# A nanobody against a plant cysteine proteinase inhibitor

## The starting design

The target was a cysteine proteinase inhibitor from a flowering plant (Mesangiospermae), possibly a single domain of the full protein. The binder was a 120-residue nanobody, for which no reliable placement on the target was found at the outset. Nothing was tested at the bench, so all structures and all effects on binding are a model's predictions.

Target sequence: MLQAVATNDPVVQDAADHAVKTIQQRSNSLLPYELKEIVHANAEVLEDFAKLNMVLKVKRGDKEEKFEVEVHHKNEGTYHVNHMEQDHS

Starting nanobody: EVQLVESGGGLVQAGGSLRLSCAASGFISSDDNLYWYRQAPGKEREWVAAIVFGSFITYADSVKGRFTISRDNSKNTVYLQMNSLKPEDTAVYYCNVFRLLSPTSYDEYWGQGTQVTVSS

The two are predicted to dock like this:
């Protein structure tokens, strides 16, 4: 069951930073993406990883963009973005 | 209020080991997120080991395989076992408890830190 977690939690921030790097890579944008805010985060611990569902506000140049991401923090210490979707609402 | 006191730091030669302790003077819930941080001179404070989300244990890449975080609930104490120490591990080590109170509110508690110095 997903549970709310603090957005200032360092592991949550690490996961969000990784997600922003993934957003940058998939966009092929020359403008850097910067994490502006973790709107909220939920976590669920599974046998092999922690699943983090987050809503992120990012900045690219003068534009603010909003993404819904699911990041898996695996037991070997790596992050994997399992799903990401830009929210245009 | 939770007060945290770290101990166990000291001077050790490279390749050596130290065990840090963080004694809490208040209730630490199993739901609290528990961290060890370190701060080297002239650098920003960084987390190195954590027990988060109830039971998930994770480490920064720089210490993985060398450091082990644990807790003893009967003693209300968090530990950091540091093996195969390197000069770059030299830092003040801090214990941190991160407690979510509500979806928008949290408490954060820090210890005073304990110095670890690894000589080459």
């Amino acid at each position: 069951m997903l549970q709310a977690v603090a957005t200032n939690d360092p592991v949550v921030q690490d996961a969000a930073d990784h997600a922003v790097k993934t957003i940058q890579q998939r966009s092929n944008s020359l403008l850097p993406y910067e994490l502006k805010e973790i709107v909220h985060a939920n976590a669920e611990v599974l046998e092999d990883f922690a699943k983090l569902n987050m809503v992120l506000k990012v900045k690219r140049g003068d534009k603010e963009e909003k993404f819904e991401v699911e990041v898996h923090h695996k037991n070997e210490g790596t992050y994997h973005v399992n799903h990401m979707e830009q929210d245009h609402s | 209020e939770v007060q945290l006191v770290e101990s166990g730091g000291g001077l050790v030669q490279a390749g050596g080991s130290l065990r840090l302790s963080c004694a809490a003077s208040g209730f630490i819930s199993s739901d609290d997120n528990l961290y060890w941080y370190r701060q080297a001179p002239g650098k920003e404070r960084e987390w190195v080991a954590a027990i988060v989300f109830g039971s998930f244990i994770t480490y920064a890449d720089s210490v993985k395989g060398r450091f082990t975080i644990s807790r003893d609930n009967s003693k209300n104490t968090v530990y950091l076992q540091m093996n195969s120490l390197k000069p770059e591990d030299t830092a003040v080590y801090y214990c941190n408890v991160f407690r979510l109170l509500s979806p928008t509110s949290y408490d954060e508690y820090w210890g005073q830190g304990t110095q670890v110095t690894v000589s080459s």

Residues are numbered sequentially along each chain rather than by an antibody scheme. Every substitution was made in the nanobody, and each mutant was compared with the working design, the best one up to that point.

## Across the CDR loops

The mutant combining T58F in CDR2 with P103V and T104N in CDR3 ranked worse than the starting design. Neither had a dependable pose, so contacts could not explain the difference.

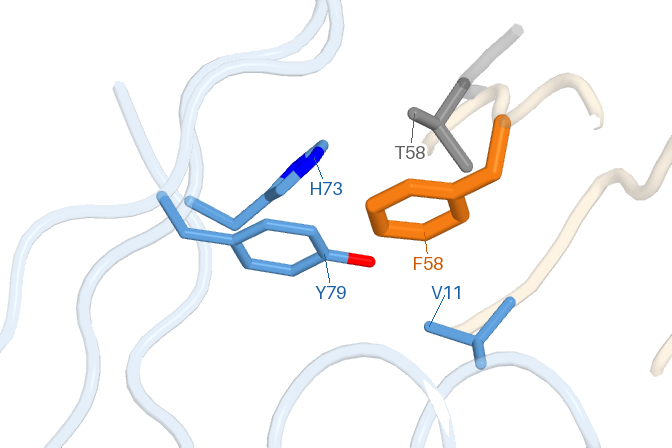
T58F near target V11, H73 and Y79, with the old side chain gray, the new one orange and target residues blue. Here and below, any dashes link polar atoms that lie close in one sampled model; the text goes by what most predictions agree on, which may be fewer bonds.

F56R, in CDR2, came out behind in the prediction. It exchanged an aromatic ring for a flexible, positively charged side chain, and the nanobody's placement remained uncertain.

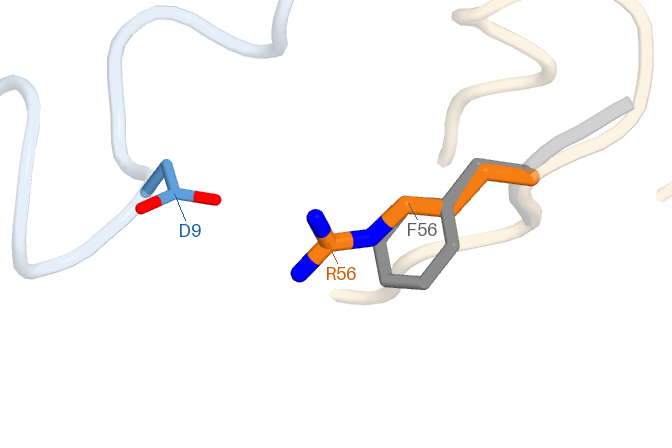
F56R and target D9, with the old binder laid onto the new pose.

Y35A in CDR1, together with A50Y and F53D in CDR2, gave a predicted loss. The mutant removed aromatic rings at 35 and 53 and added one at 50, but offered no settled interface to interpret.

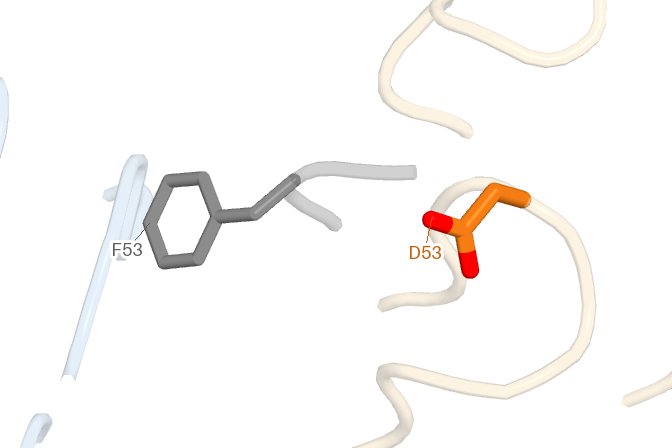
F53D with the old binder laid onto the new pose, and no target residue near enough to draw.

With L101A, P103V and T104N, all in CDR3, the modelled interaction got stronger, and this mutant became the working design. A pose now emerged, although A101 and V103 made no lasting contact and N104 only grazed target V39. These contacts did not explain the gain. The first mutant had shared P103V and T104N but also carried T58F, so L101A could not be singled out.

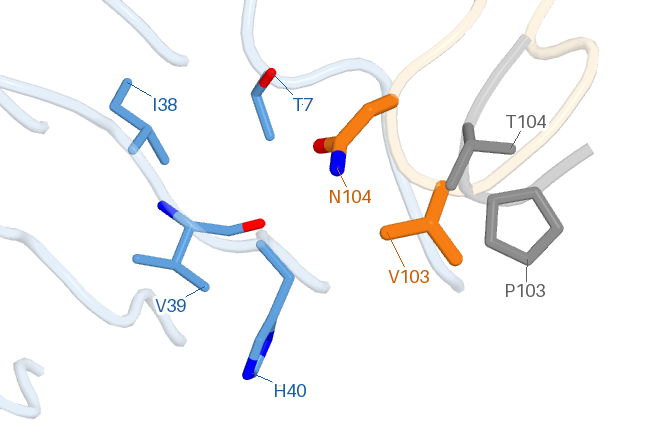
T104N and P103V beside target T7, I38, V39 and H40.

## CDR2 and the surface around target V11 and H73

The CDR2 mutant V52M, I57T and T58F ranked better and was carried forward. V52 had only brushed target V11, whereas the longer M52 lay against both D9 and V11. I57 had made no consistent contact, but T57 formed backbone hydrogen bonds to target H73 and N75 and a further hydrogen bond to N75. F58 gave up the threonine's hydrogen bond to H73, stayed against that residue and also reached V11.

The pose shifted as well. Nanobody W47, F53 and F56 gained packing against target D14, V45 and D48, respectively. Nanobody N33 lost a hydrogen bond to target D9, and nanobody Y35 lost both its packing on target V11 and its hydrogen bond to that residue's backbone. Fuller coverage of nonpolar surface and bonding along the loop plausibly outweighed those losses, but the credit belonged to the substitutions as a set.

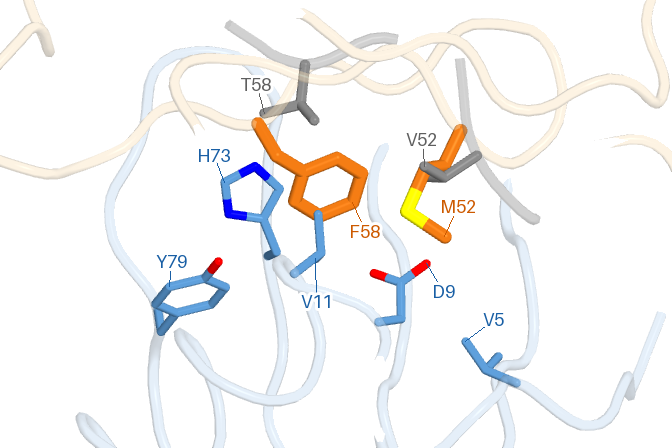
T58F and V52M with target V5, D9, V11, H73 and Y79.

F58S brought a large predicted loss. The ring had spanned target V11 and H73, and without it no reliable pose remained. Serine was probably too small to cover that surface.

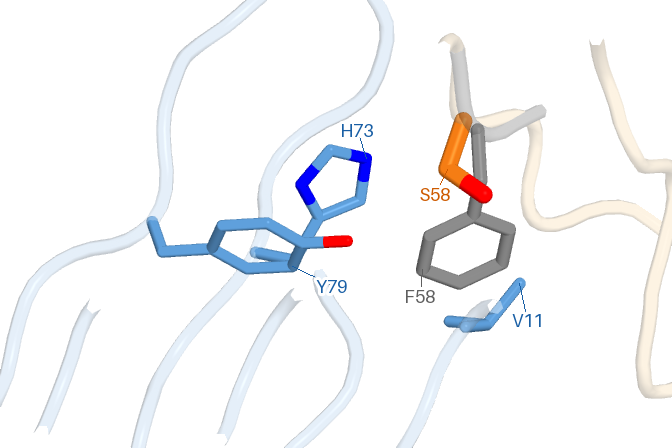
F58S laid onto the earlier design's pose, with target V11, H73 and Y79.

M52F, F56Y and T57I together ranked far worse. The mutant put a rigid ring where methionine had fitted against target D9 and V11, added a hydroxyl to the ring lying on target V45, D48, F49 and A50, and removed the hydroxyl of T57 near target N75. Any of these could have unsettled the pose.

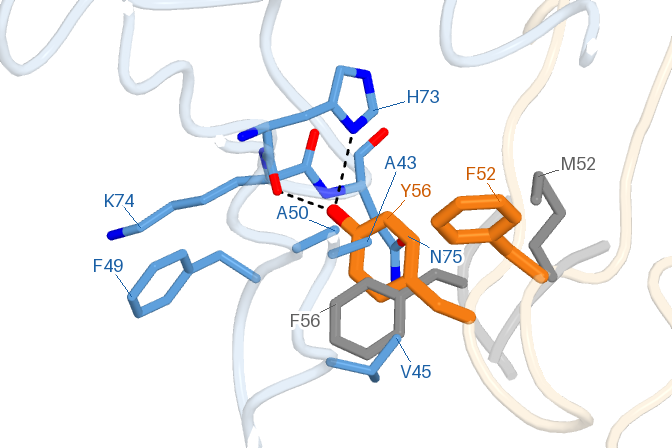
F56Y and M52F with target A43, V45, F49, A50, H73, K74 and N75.

The modelled interaction got much weaker with F53L, F56L and T57L, and the placement became uncertain. F53 had rested in a nonpolar patch formed by target V5, A43, V45, A50 and L52, with F56 alongside. Leucine kept the hydrophobic character but may have covered this patch less well than the rings did. At 57 it also lacked a side chain capable of hydrogen bonding.

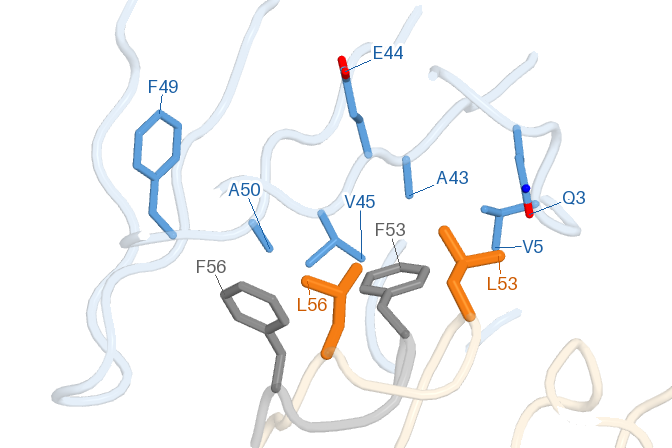
F56L and F53L with target Q3, V5, A43, E44, V45, F49 and A50.

## CDR1 and the aromatic side chains of CDR2

Y35R, F53L and F58H came out far behind in the prediction, with no dependable pose. In the working design, Y35 hydrogen-bonded to target D9 and packed against D9 and P10. Arginine might in principle pair with that aspartate, but the accompanying changes at 53 and 58 hid its individual effect.

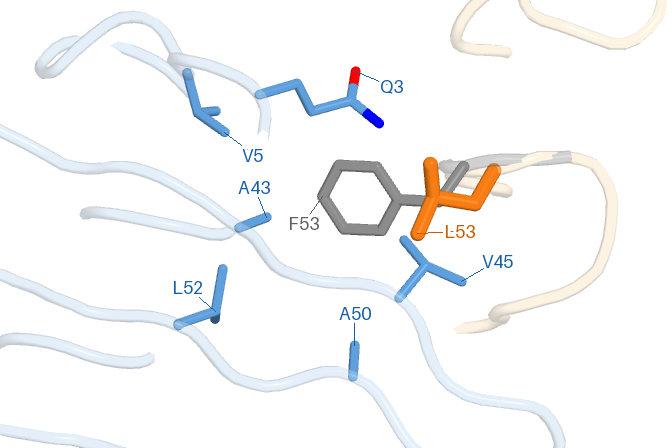
F53L laid onto the earlier design's pose, with target Q3, V5, A43, V45, A50 and L52.

Y35I alone ranked far worse, and the nanobody no longer settled on the target. Isoleucine had neither a hydroxyl to offer target D9 nor a flat ring to lay against P10.

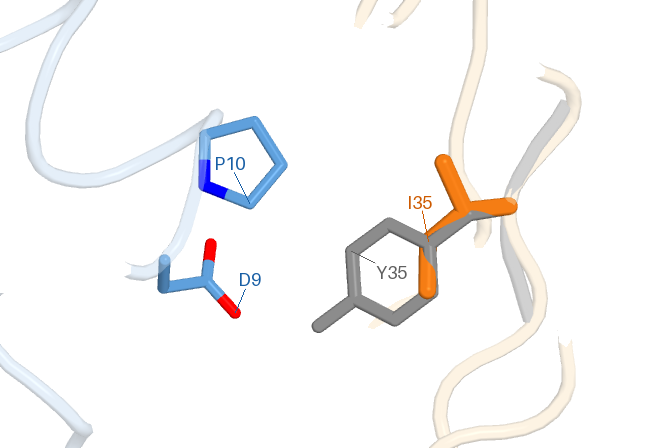
Y35I laid onto the earlier design's pose, with target D9 and P10.

For F53Y, the modelled interaction got weaker. The tyrosine still touched target A43, V45 and A50, but not V5 or L52. Its hydroxyl was probably a poor match for this nonpolar patch and kept the ring from seating as fully.

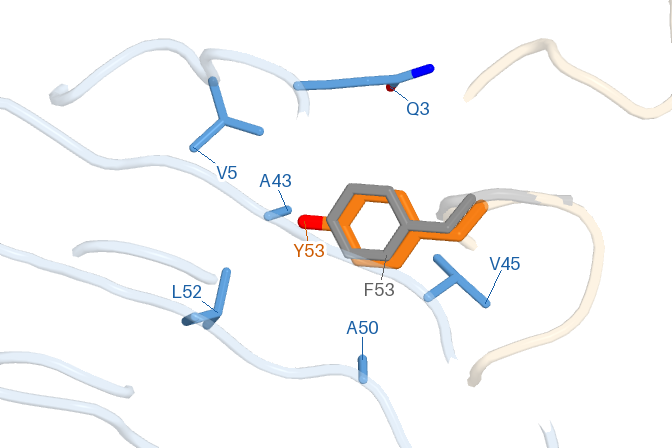
F53Y with target Q3, V5, A43, V45, A50 and L52.

A large predicted loss followed Y35G, F53Q and F58P. Rings that had met target D9 and P10, the V45 patch, and V11 and H73 all disappeared at once. The pose could no longer be trusted, and no single substitution could be blamed.

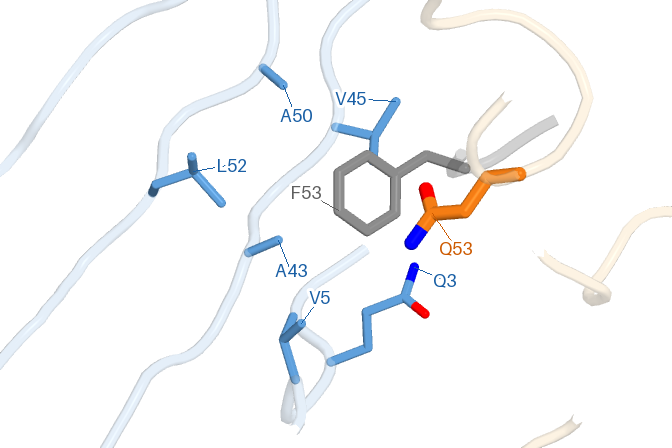
F53Q laid onto the earlier design's pose, with target Q3, V5, A43, V45, A50 and L52.

F58I came out far behind in the prediction and left the placement unresolved. Isoleucine is hydrophobic too, so the contact with target V11 and H73 seemed to depend on shape as well as nonpolar character.

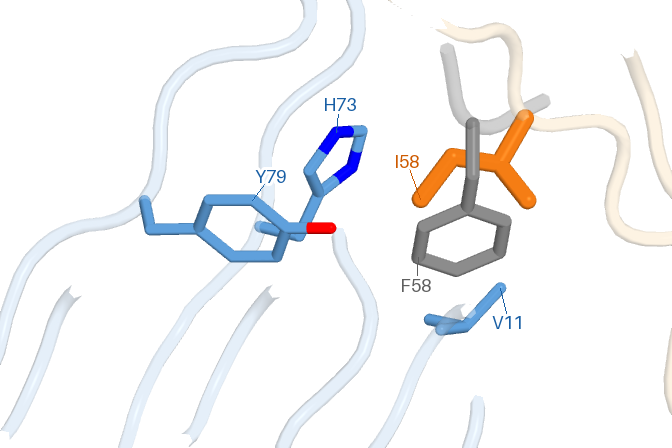
F58I with target V11, H73 and Y79.

Combining M52T, F53L and F58Y made the modelled interaction much weaker. The mutant shortened the side chain against target D9 and V11, removed the ring from the V45 patch and added a hydroxyl near H73. With no reliable pose, their effects could not be separated.

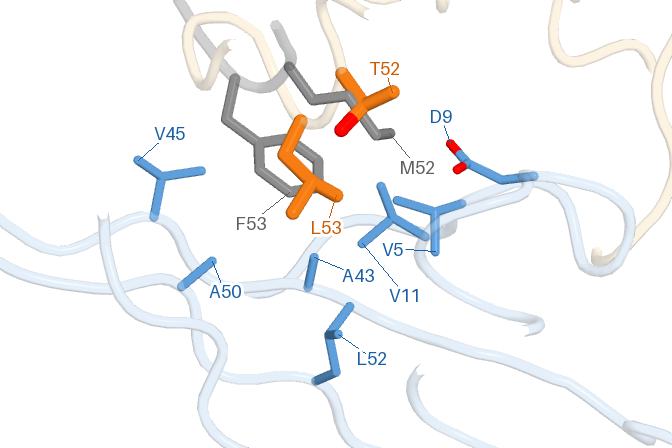
F53L and M52T with target V5, D9, V11, A43, V45, A50 and L52.

Y35F ranked far worse and had no settled pose. Only the hydroxyl had been removed, which suggested that the hydrogen bond to target D9 was important and that ring packing alone was not enough.

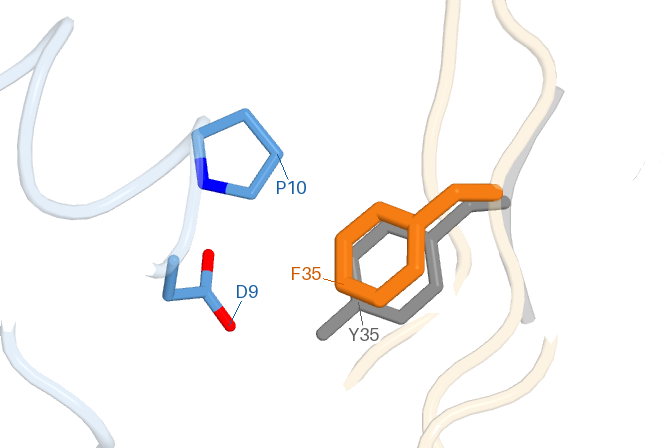
Y35F with target D9 and P10.

Y35L produced a large predicted loss, again with an uncertain placement. Like isoleucine and phenylalanine, leucine could not hydrogen-bond to target D9 through its side chain, a likely common cause of all three results.

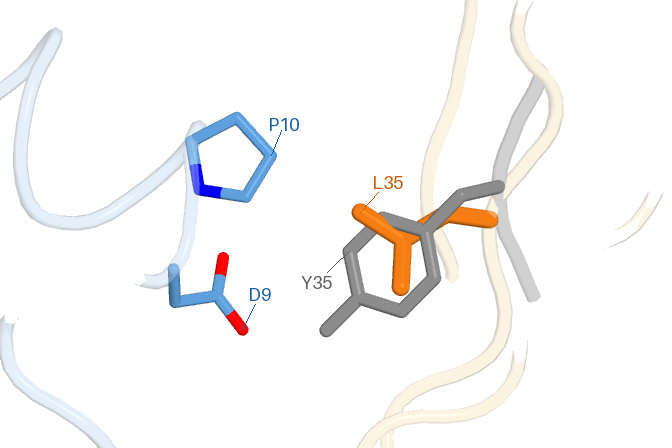
Y35L with target D9 and P10.

## CDR2 and CDR3 contacts

F58V came out behind in the prediction. Valine still touched target V11 and H73, and nanobody F56 gained contact with H73. However, F53 lost target A50, F56 lost target D48, and T57 lost a hydrogen bond to target N75. The ring at 58 may therefore have helped position the rest of the loop. The contacts did not show why valine was better tolerated than isoleucine.

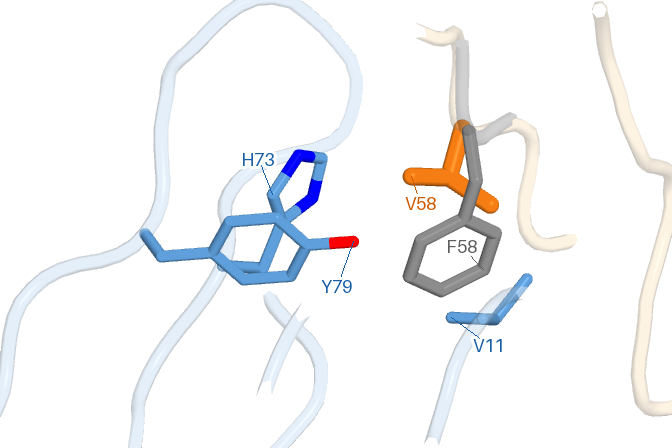
F58V with target V11, H73 and Y79.

F98R, in CDR3, gave a large predicted gain and became the working design. F98 had made no sustained contact with the target, whereas R98 formed a salt bridge with target D9. Because this was the only substitution, placing a positive charge beside that acidic loop residue was the likely source of the gain.

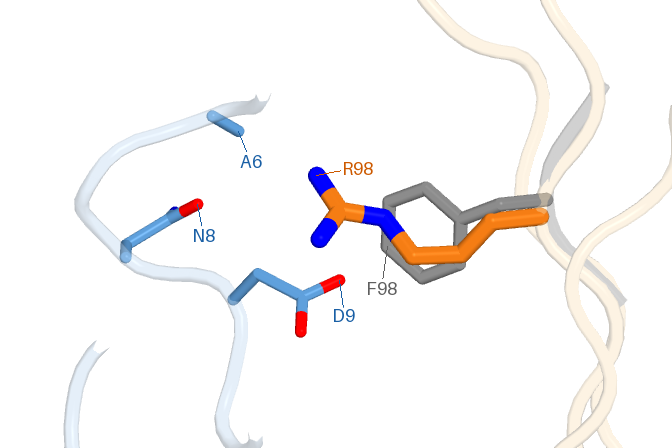
F98R with target A6, N8 and D9.

## The assembled interface

The F98R mutant was the best design overall and ranked far better than the start, with moderate confidence in its predicted interface. It carried V52M, I57T, T58F, F98R, L101A, P103V and T104N.

Final nanobody: EVQLVESGGGLVQAGGSLRLSCAASGFISSDDNLYWYRQAPGKEREWVAAIMFGSFTFYADSVKGRFTISRDNSKNTVYLQMNSLKPEDTAVYYCNVRRLASVNSYDEYWGQGTQVTVSS

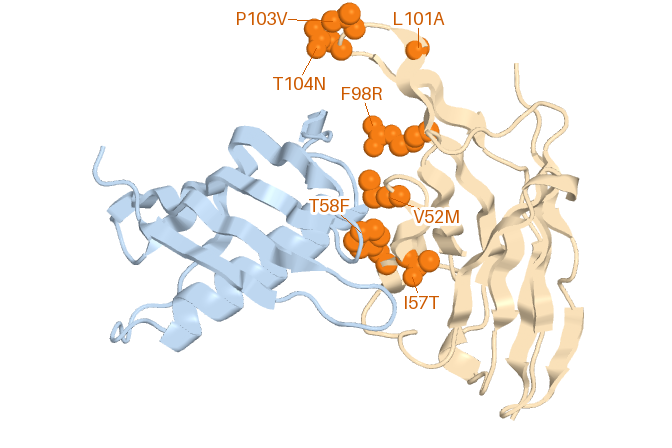
The final complex, with the target pale blue, the nanobody pale orange and side chains that differ from the start as orange spheres.

## What the target wants from a binder

The predictions favored polar partners for target D9: a tyrosine hydroxyl at nanobody position 35 and an arginine at 98. Beside them, nanobody M52 lay against target D9 and V11, and framework W47 covered target P10, V11 and D14 on the helix.

CDR2 carried most of the remaining interface. Phenylalanine was favored at 53, against target V5, A43, V45 and L52, and at 58, against target V11, H73 and Y79. Nanobody F56 covered target V45, D48, F49 and A50, while S55 and T57 made backbone hydrogen bonds to target N75, with T57 also bonding to H73. Support for M52, F56 and T57 was less direct, since in this pose they were changed only in combinations.

The changes to avoid, according to the predictions, were removing the hydroxyl at 35, adding one at 53, and replacing the ring at 58 with a small or branched side chain.